The target is protein ninG: MQKLRRRRCKICREWFHPKYSNIWWCCPEHGAELAIRRINKEKEKVLAKRKKEQREKEIKAKDKLKARKLAVKPLSYFTKQAQTAFNAFIRERDKDEPCISCGRFHEGQYHAGHYRTTGANPELRFDEDNCHKQCAPCNNHLSGNIENYTPRLIEKIGQERFDRLMGSHELPKWKREDYERVRDHYRKKLKELKDVH

The starting binder is a nanobody, numbered sequentially along its chain: EVQLVESGGGVVQPGGSLRLSCAASGSIASANFMAWYRQAPGKQRELVALIFRGGSTYSADSVKGRFTISRVNAKDTVYLQMNSLRPEDTALYYCYMLRRQGGDFKDYWGQGTLVTVSS

Co-folded model of the target and the binder:
Amino acid sequence: MQKLRRRRCKICREWFHPKYSNIWWCCPEHGAELAIRRINKEKEKVLAKRKKEQREKEIKAKDKLKARKLAVKPLSYFTKQAQTAFNAFIRERDKDEPCISCGRFHEGQYHAGHYRTTGANPELRFDEDNCHKQCAPCNNHLSGNIENYTPRLIEKIGQERFDRLMGSHELPKWKREDYERVRDHYRKKLKELKDVH
Amino acid sequence: EVQLVESGGGVVQPGGSLRLSCAASGSIASANFMAWYRQAPGKQRELVALIFRGGSTYSADSVKGRFTISRVNAKDTVYLQMNSLRPEDTALYYCYMLRRQGGDFKDYWGQGTLVTVSS
């Protein structure tokens, strides 16, 4: 009962009786071919592992470099990112409305026009009631725009919300993280508005 | 620096009238608008009426037809004529000016004049 059971050769698939329990080939030529296949399979595994490890190292290095670059940016860089995201949301929110000041529809790009200026009222910079779609002439050049903006704004948001804008507000002490939070918030809100399929 | 000084407040019976005045220490002709606000105890300050540089006006629904804002640029003065006064008109009344300065808007507030409508 010491004879080994027959098995199929892994190369030709023909039956044979192995001499030792670790023999899976019927002849020396197929033994050499099987050894070559095993070596090549092991080389492929090593190369795939090294490629995966190299990709992981490259991603980690990129992330670390990106974090270092962001750490030296001035606060104004993050304020601008937040403002861009907020302004894009305002234009999309109001896309089907006329200019808040002149009441006309225009071709071309609109601005996100702040009613209370962000220079004099930094606490209202990202206030959705303080910012509405406005054409370039009204936004840039017409000193009478506040006069046209005011009645249309009161009609749009109501007197209670208008009175809130004209009231006293605490100045914010926002840090980089606060502006990043605003940026991410309005990027998400904009995507949600555009995803109304 | 422009200062705004209100006067003409007082105690009046329901149905009565008062005229508020706001004297400015500087020219109001260039102001983008002038306004009256009011604040009752425990309430948010609210717009009552405003008058634009061009002379058009806006009044809050709660006072429309009863209160009239006017301005006399030659006197640097803004008025609020208040008729048919009601107890709910009891408040501290503030004069307000919005004016463009140096590429931005600057707001100016008076100290307020008290109006009491006693039943």

All structures and binding effects here, however plausible, are computed rather than measured.

## Positions 58 and 98

Problem: What happens when the binder takes Y to Q at position 58 and L to Y at position 98?

Solution: Predicted binding is greatly reduced. Originally, Y58 in CDR2 rests against target I154, and L98 in CDR3 grazes target I146. The mutant cannot be placed reliably, and neither replacement can be blamed alone. The starting sequence remains the working design.

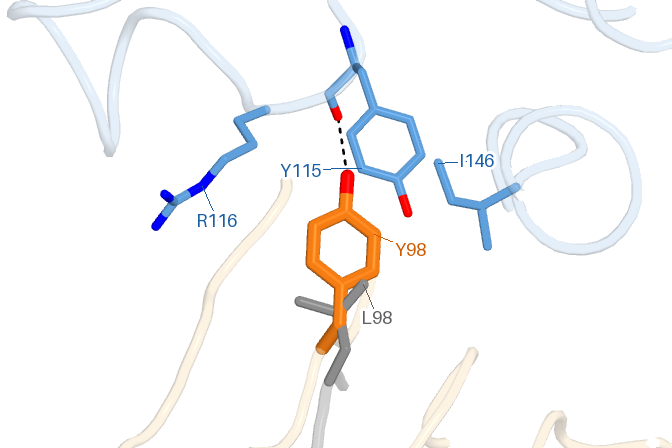
L to Y at position 98 (old side chain gray, new orange) near target Y115, R116 and I146 (blue). The close-ups each come from a single predicted structure, whose polar contacts are dashed; a bond that most other predictions lack is treated as absent in the text.

## Positions 33 and 102

Problem: How does the binder respond to F to L at position 33 with G to D at position 102?

Solution: The modelled interface deteriorates sharply, and both replacements are dropped. F33 in CDR1 lightly touches target Y115, I146, T150 and M166, while G102 in CDR3 has no steady partner. Without a dependable model of the mutant, the cause stays open.

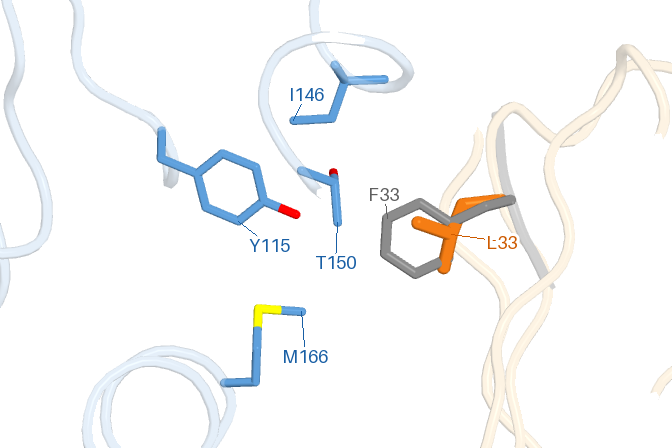
F to L at position 33, overlaid on the earlier pose, with target Y115, I146, T150 and M166.

## Position 105

Problem: What does F to L at position 105, in CDR3, do?

Solution: Predicted binding is reduced, so phenylalanine stays. Its ring lies against target I146. Leucine may cover that hydrophobic side chain less well, though the mutant's placement is too uncertain to tell.

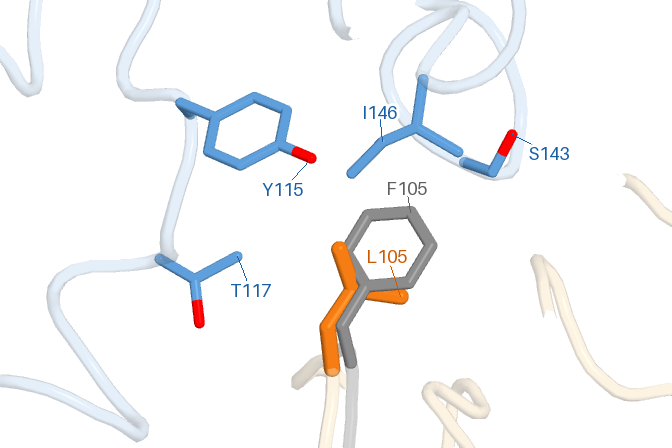
F to L at position 105 beside target Y115, T117, S143 and I146.

## Positions 98 and 105

Problem: What follows from L to F at position 98 with F to G at position 105?

Solution: The modelled interface improves greatly, and this mutant becomes the working design. Where L98 grazed target I146, F98 sits against target T117 and A120. G105 gives up the old ring's contact with I146 and only brushes target T117, G119 and A120.

The binder shifts: its F33 settles onto target I146 and M166, and its Y37 hydrogen-bonds to the M166 backbone, while framework Q44 and L47 lose hydrogen bonds to target E160, Q159 and D163. Moving bulk within CDR3 may permit this seating, but the credit belongs to the pair.

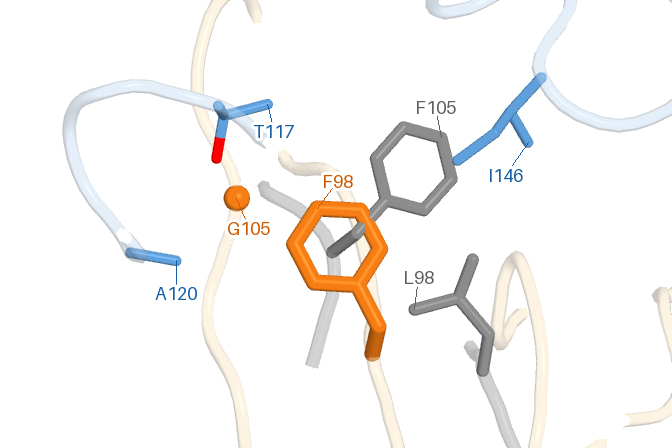
L to F at position 98 and F to G at position 105, with target T117, A120 and I146.

## Position 101

Problem: Does Q to S at position 101 matter?

Solution: Predicted binding is essentially unchanged, and the working design keeps glutamine. Neither residue makes lasting contact with the target from this CDR3 position, which probably explains the tolerance.

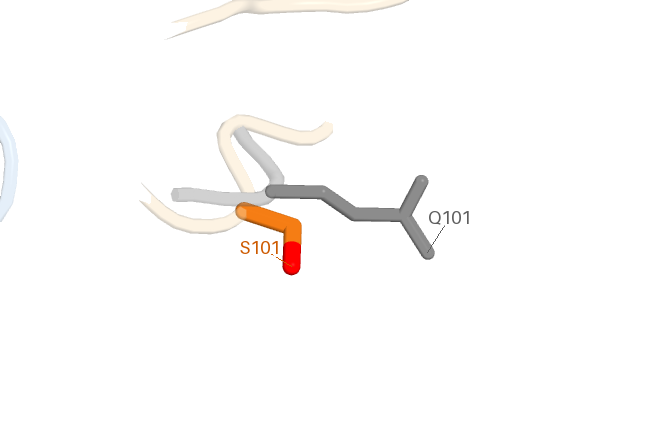
Q to S at position 101, with no target residue close enough to draw.

## Positions 55 and 58

Problem: In CDR2, what comes of G to D at position 55 with Y to I at position 58?

Solution: Predicted binding is strongly reduced, and the pair is discarded. Y58 now lies against target I154, Q159 and F162 and hydrogen-bonds to Q159 and D163. Isoleucine meets target T150 and P151 instead, and the shifted binder loses contacts with target M166. G55 brushed target E147, whereas D55 has no steady partner. Losing the tyrosine is a plausible cause, but it is not isolated.

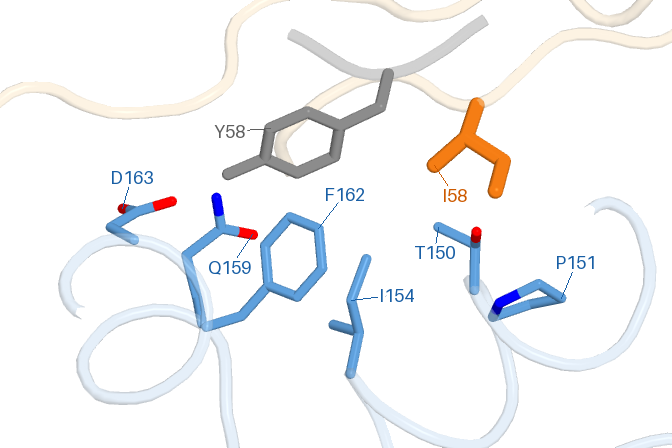
Y to I at position 58 among target T150, P151, I154, Q159, F162 and D163.

## Valine at 58

Problem: What about Y to V at position 58 alone?

Solution: The modelled interface deteriorates severely, so Y58 stays. No reliable pose emerges. Short and nonpolar, valine presumably supplies neither the ring's reach across target I154 and F162 nor its hydrogen bonds.

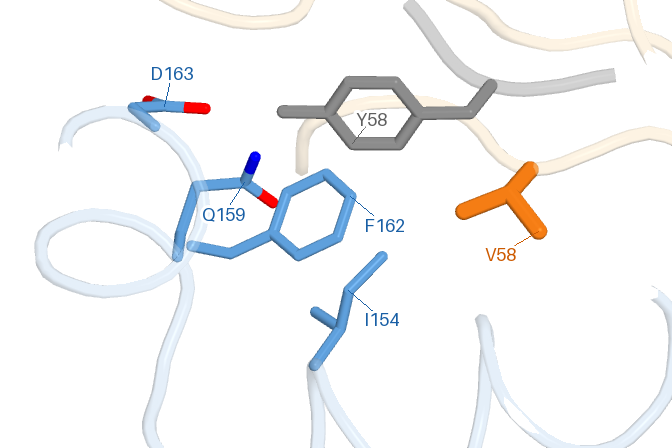
Y to V at position 58 facing target I154, Q159, F162 and D163.

## Position 54

Problem: How does G to M at position 54 fare?

Solution: Predicted binding is reduced, and glycine is retained. Methionine preserves the backbone hydrogen bond to target E147 and adds packing there. However, binder S56 stops packing against E147, and binder F98 leaves target T117, suggesting that the added bulk disturbs the fit.

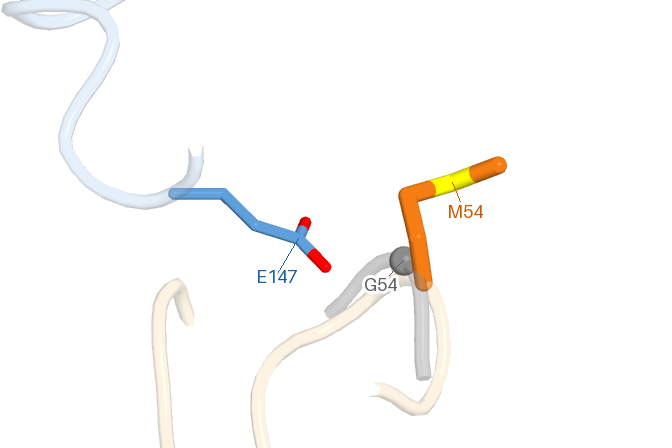
G to M at position 54 next to target E147.

## Arginine at 56

Problem: What is the effect of S to R at position 56?

Solution: The modelled interface deteriorates, so serine remains. Both residues lie against target E147 and bond to it through their backbone, but only serine adds a side-chain hydrogen bond. Arginine forms no salt bridge despite the opposite charge, apparently offering nothing in exchange.

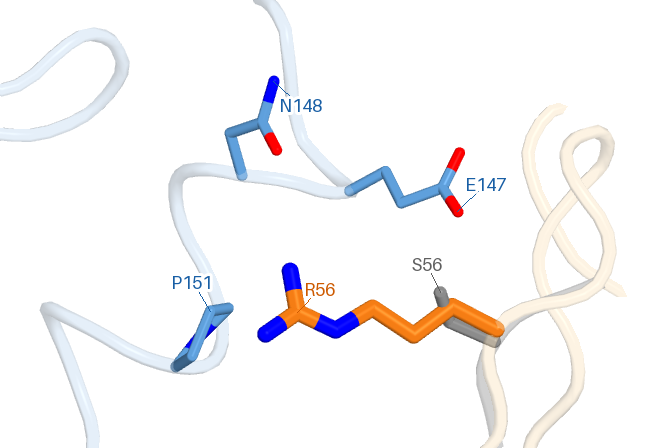
S to R at position 56 near target E147, N148 and P151.

## Positions 56 and 105

Problem: What if S to R at position 56 comes with G to S at position 105?

Solution: Predicted binding is about unchanged, and the pair is not adopted. In a shifted pose, R56 hydrogen-bonds to target N148 and the E147 backbone, and S105 bonds to target T117, which glycine only brushed. These gains may offset the contacts that binder F33 and Y37 lose around target I146 and M166.

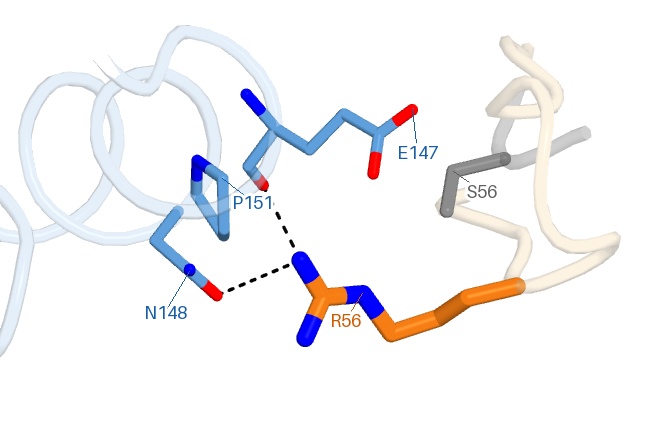
S to R at position 56 in the double mutant, with target E147, N148 and P151.

## Leucine at 58

Problem: What results from Y to L at position 58?

Solution: Predicted binding is much reduced, and tyrosine is kept. Leucine touches target P151 and I154 but loses Q159, F162 and D163, and the displaced binder gives up contacts with target M166. Hydrophobicity alone seems insufficient here.

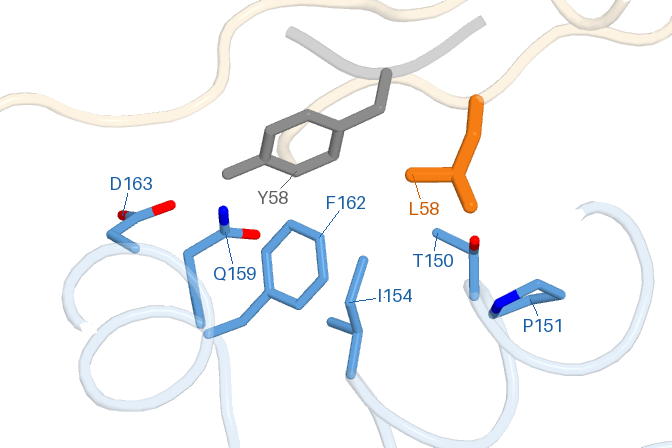
Y to L at position 58 among target T150, P151, I154, Q159, F162 and D163.

## Tyrosine at 52

Problem: How does F to Y at position 52, in CDR2, play out?

Solution: The modelled interface deteriorates badly, and the mutant is set aside. F52 nestles against target I146, E147 and T150. An added hydroxyl might crowd this spot or be buried without a partner, but there is no trustworthy pose to confirm either.

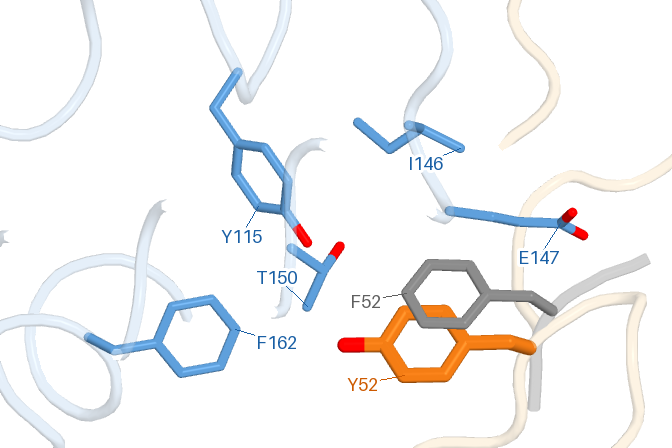
F to Y at position 52 with target Y115, I146, E147, T150 and F162.

## Positions 58 and 100

Problem: What do Y to N at position 58 and R to K at position 100 do together?

Solution: Predicted binding is heavily reduced, and neither is carried forward. R100 in CDR3 leans on target S143 and hydrogen-bonds to its backbone. The mutant's contacts are uncertain. Earlier mutants suggest that losing Y58 could suffice, leaving lysine's effect unknown.

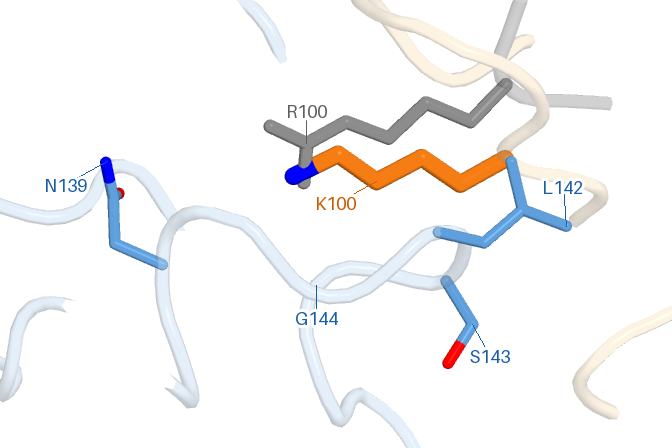
R to K at position 100 near target N139, L142, S143 and G144.

## Tyrosine at 56

Problem: Where does S to Y at position 56 lead?

Solution: Predicted binding is improved, and Y56 joins the working design. It loses serine's side-chain hydrogen bond to target E147 but keeps the backbone one and extends its packing to target T150 and P151. Binder L50 also gains target F162 and M166, although binder F98 leaves target T117. The broader contact probably outweighs the losses.

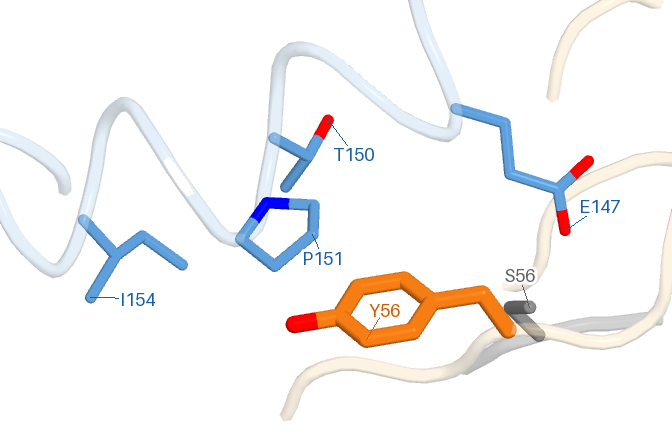
S to Y at position 56 beside target E147, T150, P151 and I154.

## Position 50

Problem: What happens with L to F at position 50?

Solution: The modelled interface deteriorates greatly, so leucine stays. L50 in CDR2 fits against target F162 and M166. A rigid ring may be too large there, although the mutant yields no dependable pose.

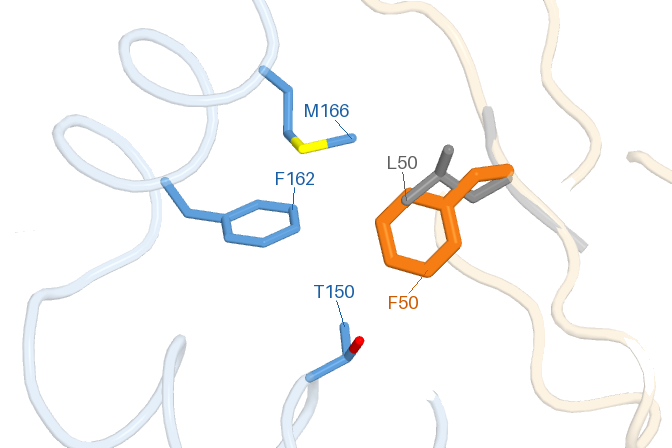
L to F at position 50, overlaid on the earlier pose, with target T150, F162 and M166.

## Leucine at 52

Problem: How does F to L at position 52 compare?

Solution: The modelled interface improves, making this the working design. Leucine keeps target E147 and T150 and releases I146, which binder N32 takes up. A backbone hydrogen bond to E147 forms from binder R53 as those from G55 and Y56 disappear. The smaller side chain may let CDR2 settle more comfortably.

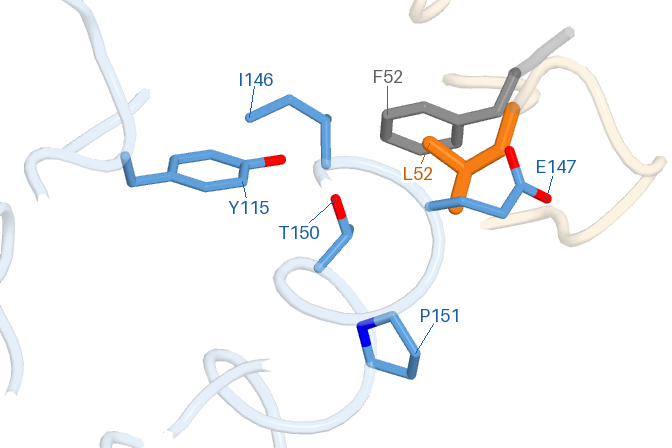
F to L at position 52 with target Y115, I146, E147, T150 and P151.

## Position 98

Problem: What does F to W at position 98 bring?

Solution: Predicted binding is roughly unchanged, and F98 remains. Both rings rest on target R116. Tryptophan also reaches target I146, and binder D104 gains a hydrogen bond to target T117. The contacts do not explain why these additions bring no clear benefit.

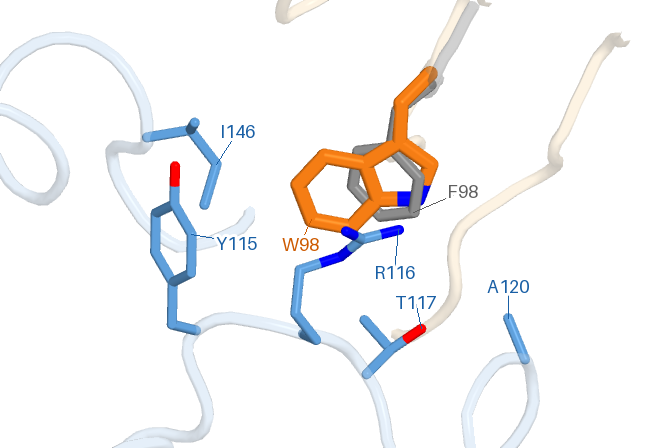
F to W at position 98 near target Y115, R116, T117, A120 and I146.

## Position 32

Problem: What is the result of N to K at position 32, in CDR1?

Solution: Predicted binding is sharply reduced, so asparagine stays. N32 lies against target I146, whereas lysine meets target S143. Binder R100 loses its hydrogen bond to the S143 backbone and its contact with target T117. Despite packing gains elsewhere, the new positive side chain may be displacing the arginine.

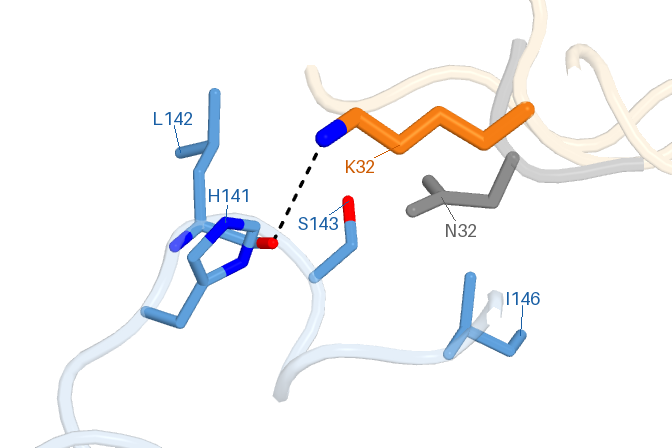
N to K at position 32 beside target H141, L142, S143 and I146.

## What the target wants

The best design carries F to L at position 52, S to Y at position 56, L to F at position 98 and F to G at position 105, and its predicted binding is greatly improved over the start: EVQLVESGGGVVQPGGSLRLSCAASGSIASANFMAWYRQAPGKQRELVALILRGGYTYSADSVKGRFTISRVNAKDTVYLQMNSLRPEDTALYYCYMFRRQGGDGKDYWGQGTLVTVSS

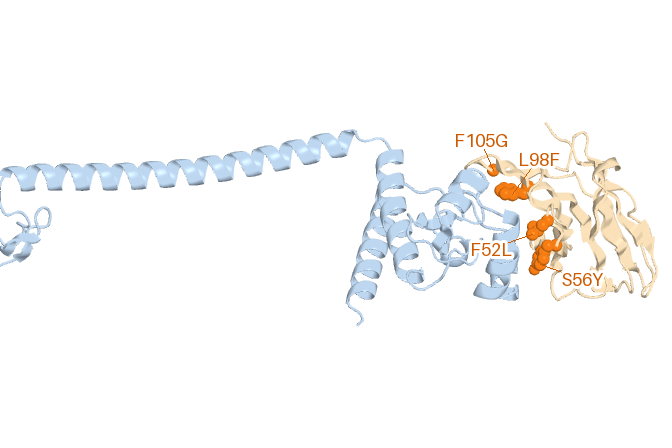
The final complex, with the target pale blue, the binder pale orange and the replaced side chains as orange spheres.

The predictions favor an interface built around CDR2. Binder position 58 is best served by tyrosine, which covers target I154, Q159 and F162 and hydrogen-bonds to D163. Another tyrosine at 56 covers target P151, leucines suit 50 and 52, and the backbone of R53 and G54 bonds to target E147. Binder F33, Y37 and L47 surround target M166.

In CDR3, the predictions favor F98, against target R116, paired with glycine at 105. Binder R100 holds target S143, with neutral N32 of CDR1 on target I146, while position 101 tolerates serine. They disfavor smaller side chains at 58, added bulk at 50, 52 or 54, lysine at 32, and arginine alone at 56.